Target, a Sel1 repeat family protein from Jiella (possibly a single domain of it): MDIQGFLASVENGGAYVEADLLVDLGMRAALGRDGGVDLVSAHMYFNLADRKGAAGAAVYRQDVAQQMTRAEIVQALKAARHWLSLH

Starting binder, a 118-residue nanobody (VHH), numbered sequentially along the chain: QVQLVETGGGLVQPGGSLKLSCAASGSTSGINIMGWYRQAPGKQRELVATMMSRIIMESEDSVKGRFTISRDNAKNTVYLQMNSLKPEDTAVYYCNALVRGSGYYQYWGQGTQVTVSS

This is the structural model for those sequences.
């Protein structure tokens, strides 16, 4: 494996780790493990994880959404768009 | 207000199994999250497992692969299936619920004793 192949492998591995991290952040936010339940952040994290191909993230997003008001869902969708504009 | 009642504790030999149940009553329509904690003598209360409808978080170290949380949303009941019990699992097991109102309100059951001994 040459240097170009190695760099591509690292980037793909890094992208996969990011999706798993987003799922973990979403689960912690949804279950209140980081200082209280935060459904808006949980929804945003699962949305972003789903976009990165994390298996099950869409199901978790829907699970959280069932607990949210329409205004909260709109807020979470805006937060996800904002995050994507910065990254 | 929410009342939580745990059942299913008791004395069991090492390697045995128990199934704990926690039934919620009262103003249950807002129950968001249910879970199990335990407290052994002289130790701090620790998370065993907690869940929303499909999102589950379990303690990974001492109970991984041995304990399974589940719930029956229609009955507002959460379960903890405990297999391959060890003496170090001896503790009071507490049910916990987070209920959504103007904020999140936490409720605890009275606890059920689990004793694993020969």
């Amino acid at each position: 494996m040459d240097i170009q192949g190695f760099l591509a492998s690292v980037e793909n591995g890094g992208a996969y780790v990011e999706a798993d991290l987003l799922v973990d952040l979403g689960m912690r936010a949804a279950l209140g493990r980081d200082g209280g339940v935060d459904l808006v952040s949980a929804h945003m994290y699962f949305n972003l994880a789903d976009r990165k191909g994390a298996a099950g993230a869409a199901v978790y997003r829907q699970d959280v959404a069932q607990q949210m008001t329409r205004a909260e869902i709109v807020q979470a969708l805006k937060a996800a768009r904002h995050w994507l504009s910065l990254h | 207000q929410v009342q939580l009642v745990e059942t299913g504790g008791g004395l069991v030999q090492p390697g045995g199994s128990l199934k704990l149940s926690c039934a919620a009553s009262g103003s249950t329509s807002g129950i968001n999250i249910m879970g199990w904690y335990r407290q052994a003598p002289g130790k701090q209360r620790e998370l065993v497992a907690t869940m929303m409808s499909r999102i589950i978080m379990e303690s990974e170290d001492s109970v991984k692969g041995r304990f399974t949380i589940s719930r029956d949303n229609a009955k507002n009941t959460v379960y903890l299936q405990m297999n391959s019990l060890k003496p170090e699992d001896t503790a009071v097991y507490y049910c916990n619920a987070l209920v959504r109102g103007s904020g999140y309100y936490q409720y605890w059951g009275q606890g059920t004793q689990v004793t694993v001994s020969s």

The target site comprised helical residues Met27, Ala30, Leu31, Leu39, Phe46, Val59, Tyr60, Asp63, Val64, Gln67 and Glu72, and loop residues Arg33, Val37 and Met68. All structures and binding outcomes were computed predictions, not measurements. Each mutant was built from and compared with the parent sequence, the best design at that point.

The predicted effect of Arg100 to Glu with Tyr104 to Arg, both in CDR3, was a large reduction in binding. In the parent, Arg100 formed a salt bridge with target Glu72 and a hydrogen bond to the target Gln67 backbone, while Tyr104 lay against target Val37. The mutant had no reliable pose, although charge repulsion between the new glutamate and target Glu72 was a plausible factor.

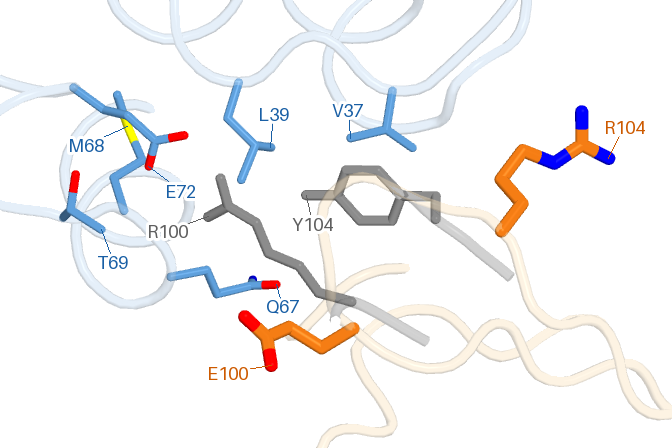
Arg100 to Glu and Tyr104 to Arg near target Val37, Gln67 and Glu72, with old side chains gray, new ones orange and target residues blue. Each close-up shows one of several predicted models, with close polar atoms joined by dashes; a bond that most other predictions lack is treated as absent in the text.

In the mutant combining Arg100 to Phe and Tyr104 to Asp, modelled binding was much weaker than in the parent. No dependable pose emerged. Phenylalanine could not form the salt bridge, and aspartate was presumably a poor partner for the nonpolar target Val37.

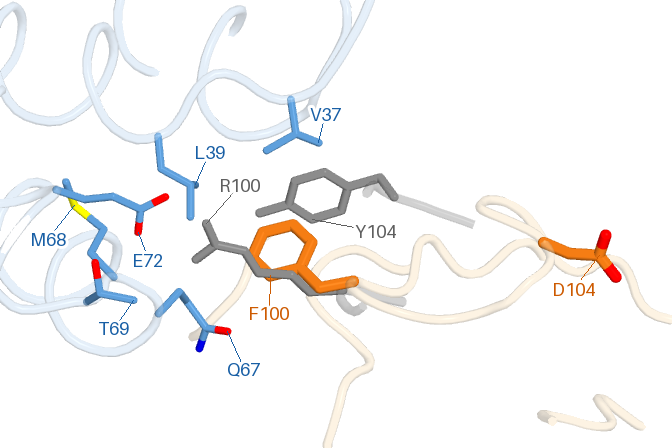
Arg100 to Phe and Tyr104 to Asp, laid onto the parent's pose, near target Val37, Gln67 and Glu72.

With Arg100 to Val and Tyr104 to Lys in place, the binder was predicted to fall far short of the parent. Its placement was again uncertain. Like the preceding pairs, this one removed both the positive charge at 100 and the ring at 104, so their contributions could not be separated.

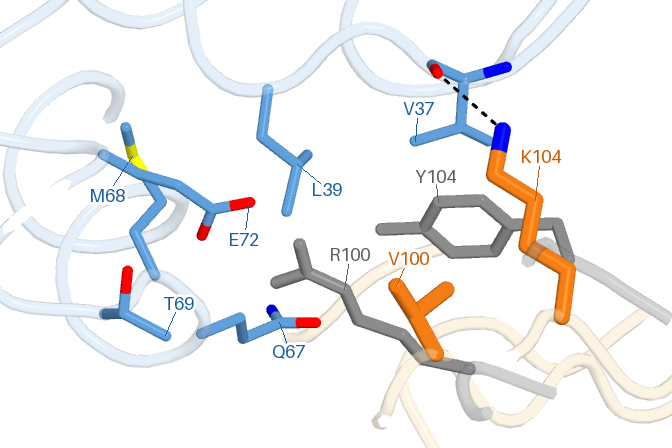
Arg100 to Val and Lys in place of Tyr104, near target Val37, Gln67 and Glu72.

Predicted affinity after Ile55 to Met, in CDR2, was reduced. Isoleucine had packed against target Met27, Leu31, Phe46, Tyr60 and Asp63, with a backbone hydrogen bond to Asp63. Methionine reached target Ala30 but gave up Leu31 and Asp63. Binder Ser53 and Arg54 gained polar contacts with target Asp63, while binder Tyr37 and Met52 lost contacts, suggesting that the longer side chain had shifted the loop unfavorably.

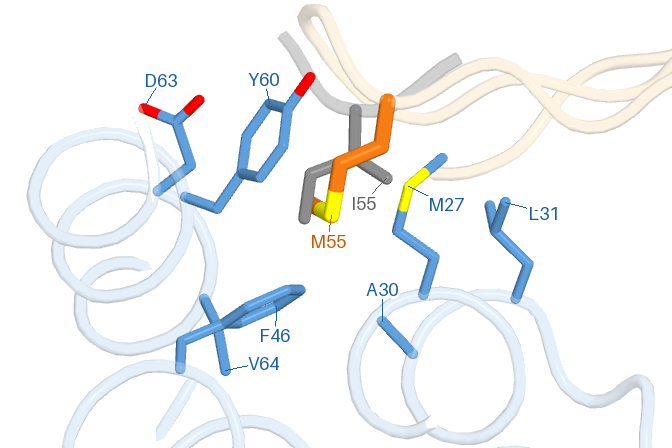
Ile55 to Met among target Met27, Ala30, Leu31, Phe46, Tyr60 and Asp63.

Introducing Ile33 to Tyr in CDR1 and Met57 to Leu in CDR2 sharply lowered predicted binding. Ile33 had rested on target Leu31, and Met57 on target Met27, Arg28 and Arg33. The mutant could not be placed with confidence, leaving the cause unresolved.

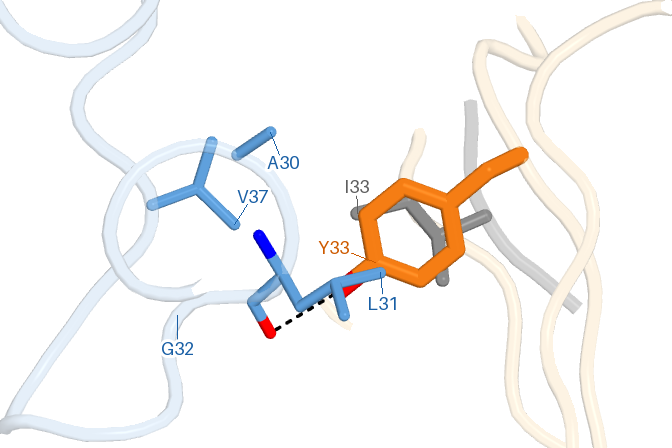
Ile33 to Tyr beside target Ala30, Leu31, Gly32 and Val37.

The computed effect of Met52 to Leu with Ile55 to Gly, both in CDR2, was a large loss of binding. Met52 had packed against target Ala30, Asp63 and Val64. No trustworthy pose was obtained; glycine removed the side chain at 55 altogether and may have made the loop too flexible.

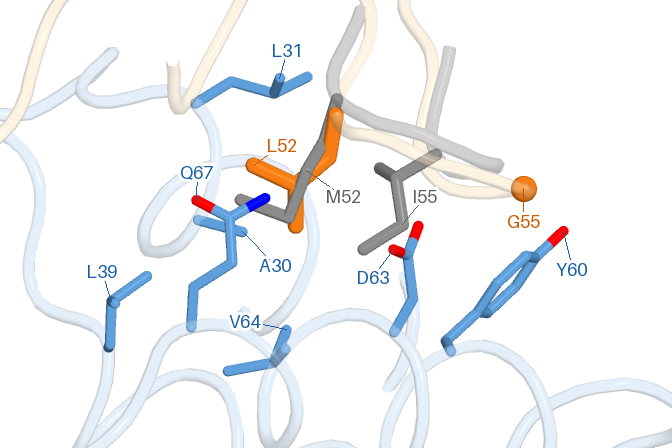
Met52 to Leu and Ile55 to Gly near target Ala30, Leu31, Tyr60, Asp63 and Val64.

In the mutant carrying Asn32 to His in CDR1 and Tyr104 to Phe, predicted binding was far weaker. Asn32 had only grazed target Leu39 and Gln67, whereas histidine packed against target Val37 and Gln67 and hydrogen-bonded to the Ala30 backbone. Phe104 kept the contact with target Val37, and binder Met57 gained one with target Leu31. These contacts did not explain the loss.

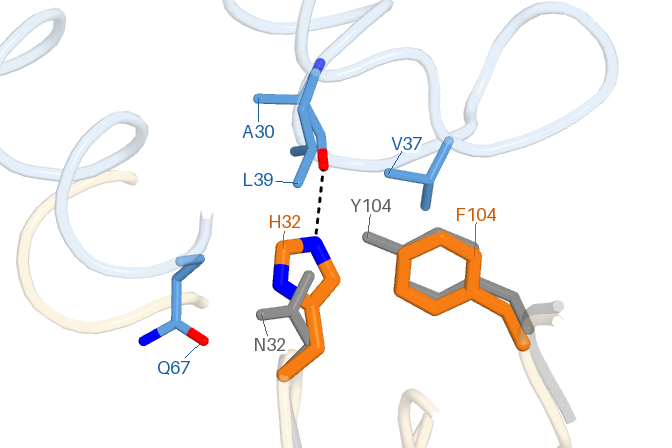
Asn32 to His and Tyr104 to Phe near target Ala30, Val37, Leu39 and Gln67.

With Ile33 to Leu and Ile55 to Ser, the binder was predicted to outperform the parent. Leu33 stayed on target Leu31, while Ser55 retained only target Tyr60. Binder Ser53 gained packing and a hydrogen bond with target Asp63, and binder Asn32 a backbone hydrogen bond to target Gln67, although binder Tyr37, Thr50 and Met52 each lost a contact. The small serine may have let CDR2 settle differently, but neither mutation was tested alone. This mutant became the parent sequence.

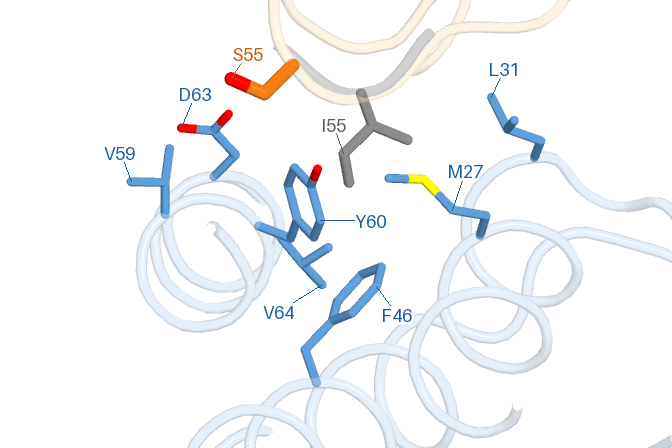
Ile55 to Ser near target Met27, Leu31, Phe46, Tyr60 and Asp63.

Modelled affinity after Met57 to Gln was improved. In the current parent, Met57 merely brushed target Leu31, and glutamine did the same, so the contacts did not account for the gain. A polar side chain may have suited a position so little engaged with the target. Gln57 was carried forward.

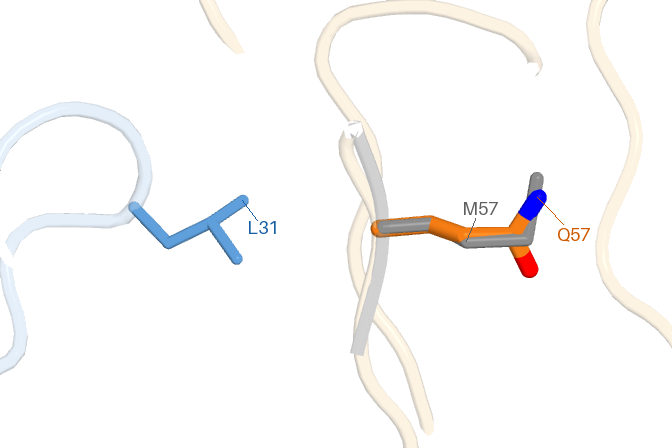
Met57 to Gln beside target Leu31.

Introducing Met52 to Leu alone left predicted binding about the same, and the parent was kept. Leucine preserved the packing against target Val64 and Gln67 but not Ala30, and binder Glu58 lost its packing on target Arg33. Either hydrophobic side chain appeared adequate, which pointed to Gly55 in the earlier pairing, although the background had since changed.

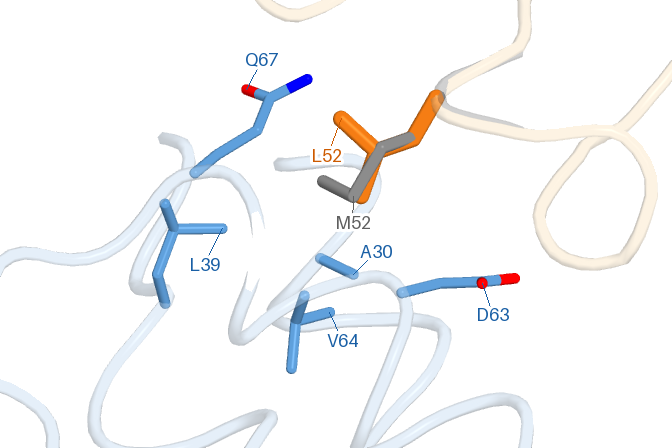
Met52 to Leu near target Ala30, Val64 and Gln67.

The predicted effect of Arg100 to Tyr was a large drop in binding. Tyrosine kept arginine's packing on target Leu39 and added Val37, but lost the Glu72 salt bridge and the Gln67 backbone hydrogen bond. Binder Glu58 and Leu98 also lost packing. Made alone, this mutation suggested that nonpolar contact could not replace the charge pair.

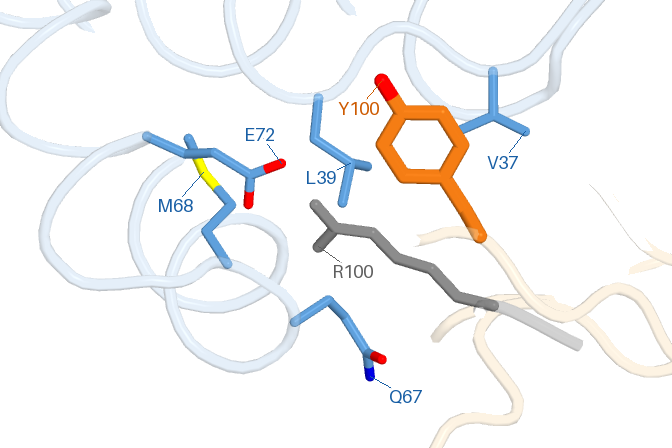
Arg100 to Tyr near target Val37, Leu39, Gln67 and Glu72.

In the mutant with Ile31 to Pro in CDR1 and Ile56 to Tyr in CDR2, computed binding was much weaker. Ile31 had scarcely reached target Gln67, but Ile56 by now packed against target Met27, Leu31, Phe46 and Tyr60, the patch first occupied by binder Ile55. No reliable pose was found. Tyrosine may have been too large for that patch, or proline may have distorted CDR1.

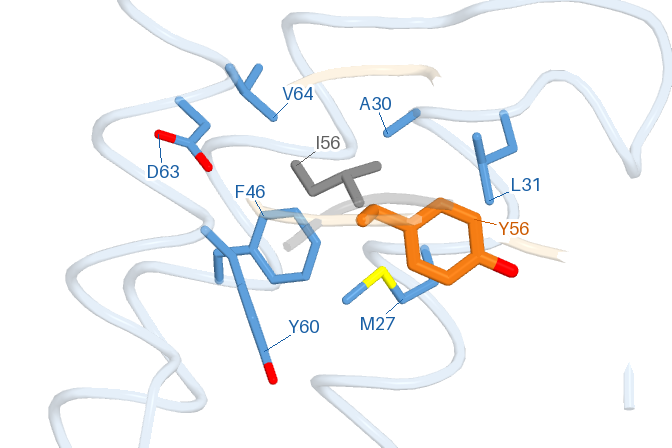
Ile56 to Tyr, laid onto the parent's pose, among target Met27, Leu31, Phe46 and Tyr60.

With Tyr104 to Ile in place, the binder was expected to underperform the parent. Isoleucine touched target Gly36 instead of Val37, suggesting that a short, branched side chain covered the valine less well than a ring.

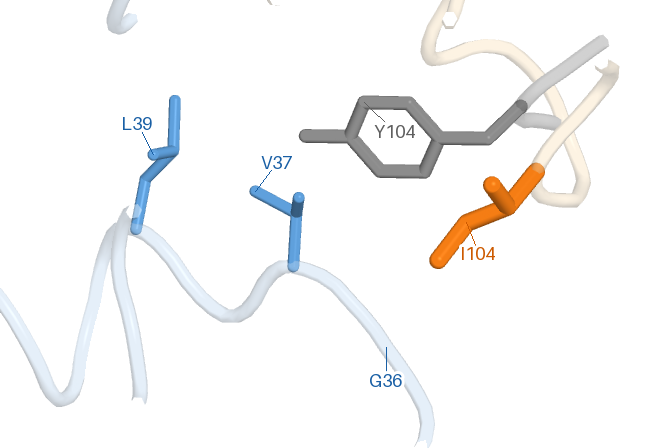
Tyr104 to Ile near target Gly36, Val37 and Leu39.

Predicted affinity after Leu33 to Tyr was greatly reduced. Tyrosine left target Leu31, packing instead on Val37 and hydrogen-bonding to the Ala30 backbone, while binder Met52 lost its contact with target Ala30. As Tyr33 had also been part of an earlier large predicted loss, the position appeared better suited to a smaller aliphatic residue.

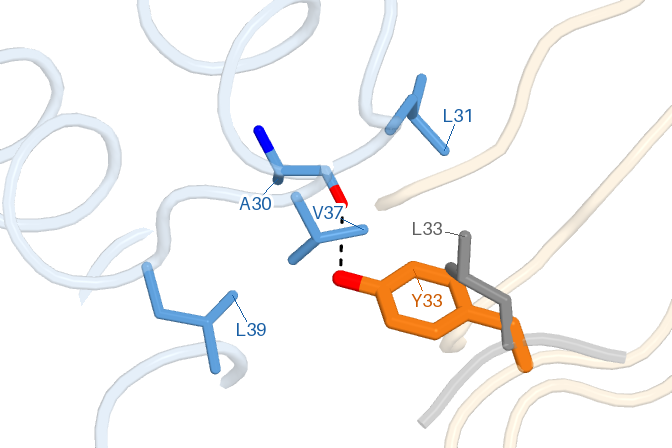
Leu33 to Tyr near target Ala30, Leu31 and Val37.

Introducing Asn32 to Leu together with Glu58 to Asp, in CDR2, raised predicted binding. Leu32 exchanged asparagine's hydrogen bonds to target Gln67 for packing against target Val37, Leu39 and Gln67, a largely nonpolar surface likely to suit leucine. Asp58 kept the salt bridge with target Arg33 but shed glutamate's packing on Leu31 and Arg33. Binder Leu47, Thr50 and Ile56 gained packing on target Arg33, Leu31 and Asp63, respectively. Both mutations entered the parent sequence, their separate effects unknown.

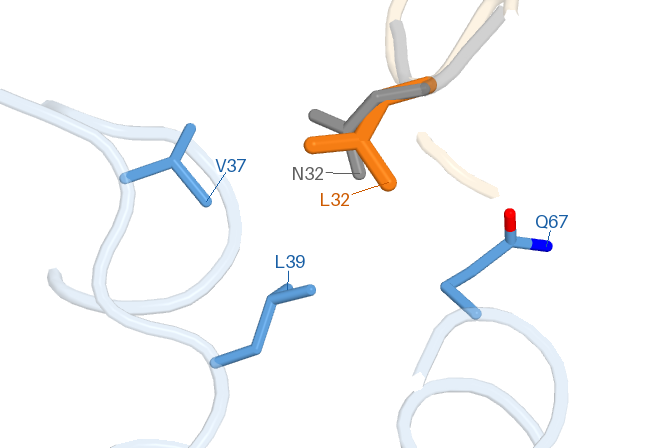
Asn32 to Leu beside target Val37, Leu39 and Gln67.

The computed effect of Leu33 to Ile with Thr50 to Ser, in CDR2, was roughly neutral. Isoleucine still packed on target Leu31, whereas Ser50 traded threonine's contact with that residue for a hydrogen bond to target Arg33. Binder Asp58 and Glu60 lost their salt bridges with that arginine, so gains and losses may have cancelled. The parent was retained.

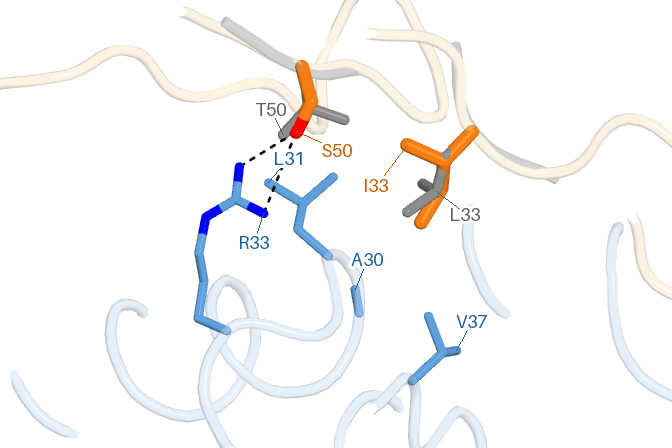
Leu33 to Ile and Thr50 to Ser near target Leu31 and Arg33.

In the CDR2 mutant combining Ser53 to Phe and Ser55 to Glu, predicted binding was far weaker. Phe53 packed against target Asp63 and Gln66 but lost serine's hydrogen bond to Asp63. Glu55 kept target Tyr60 and added Val59 and a backbone hydrogen bond to Asp63. Binder Arg54 and Ile56 gained contacts, while Leu47 and Thr50 lost theirs. Added bulk, or an acid near the target aspartate, may have been responsible.

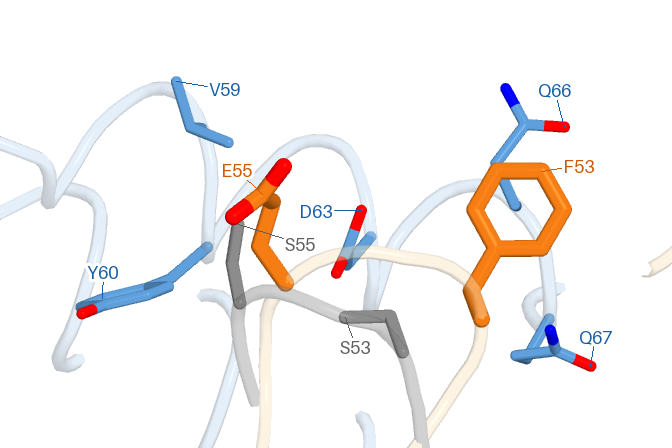
Ser53 to Phe and Ser55 to Glu near target Val59, Tyr60, Asp63 and Gln66.

With Ser53 to Asp and Asp58 to Glu, the binder was predicted to perform far below the parent. Asp53 replaced a hydrogen bond to target Asp63 with a like charge close to it. Glu58 kept the salt bridge with target Arg33 and regained its packing, and binder Ser55 hydrogen-bonded to target Asp63, but binder Leu47, Thr50 and Glu60 lost contacts. Repulsion was the likeliest cause, though it was not isolated.

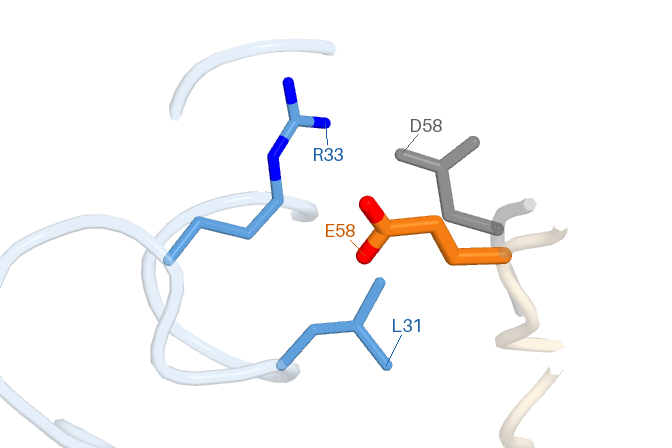
Asp58 to Glu beside target Leu31 and Arg33.

Predicted affinity after Arg100 to Lys with Tyr104 to Phe was essentially unchanged, and the parent was kept. Lysine maintained the salt bridge with target Glu72 and packed on Leu39, without the Gln67 backbone hydrogen bond. Phe104 stayed on target Val37, and binder Ile56 lost its contact with target Asp63. Charge at 100 and a ring at 104 thus appeared sufficient, making His32 the likelier liability in the earlier Phe104 mutant.

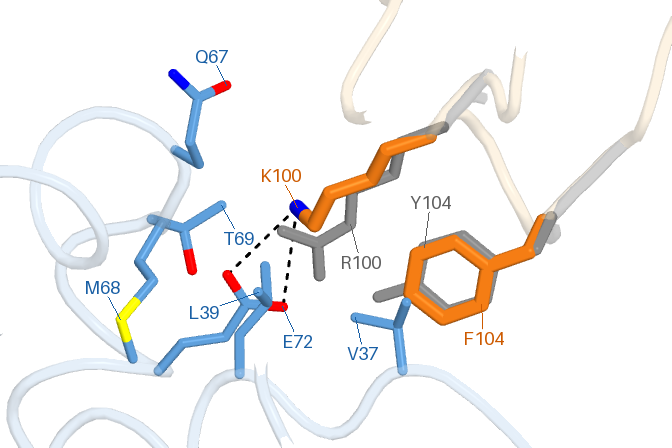
Arg100 to Lys and Tyr104 to Phe near target Val37, Leu39, Gln67 and Glu72.

The best design overall carried Asn32 to Leu, Ile33 to Leu, Ile55 to Ser, Met57 to Gln and Glu58 to Asp. Its interface was modelled with confidence, and it was predicted to bind far better than the starting nanobody.

Final sequence: QVQLVETGGGLVQPGGSLKLSCAASGSTSGILLMGWYRQAPGKQRELVATMMSRSIQDSEDSVKGRFTISRDNAKNTVYLQMNSLKPEDTAVYYCNALVRGSGYYQYWGQGTQVTVSS

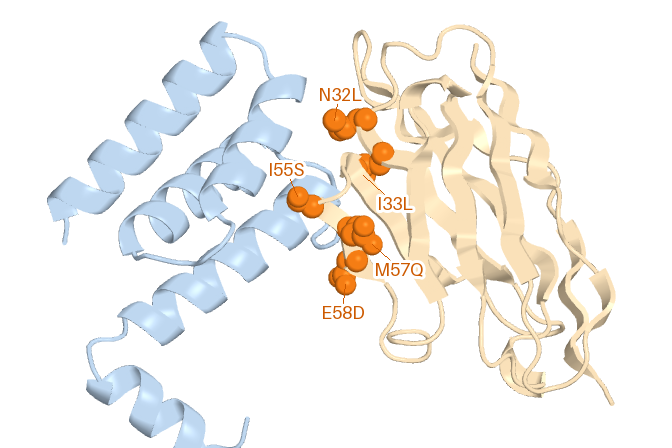
The final complex, with the target pale blue, the binder pale orange and side chains differing from the start as orange spheres.

For this target, the predictions favored a binder with arginine or lysine at 100, opposite target Glu72, and an aromatic ring at 104, over target Val37. Aliphatic side chains covered the nonpolar surface: leucine at 32 against target Val37 and Leu39, leucine or isoleucine at 33 against Leu31, methionine or leucine at 52 against Val64, and isoleucine at 56 against Met27, Leu31 and Tyr60. The best design also had serine at 53 to hydrogen-bond with target Asp63, serine at 55, glutamine at 57, and acids at 58 and 60 paired with target Arg33. The predictions disfavored loss of the positive charge at 100, tyrosine at 33, methionine at 55 and isoleucine at 104. On the weaker evidence of paired mutations, they also argued against histidine at 32, glycine at 55, and bulky or acidic residues near target Asp63.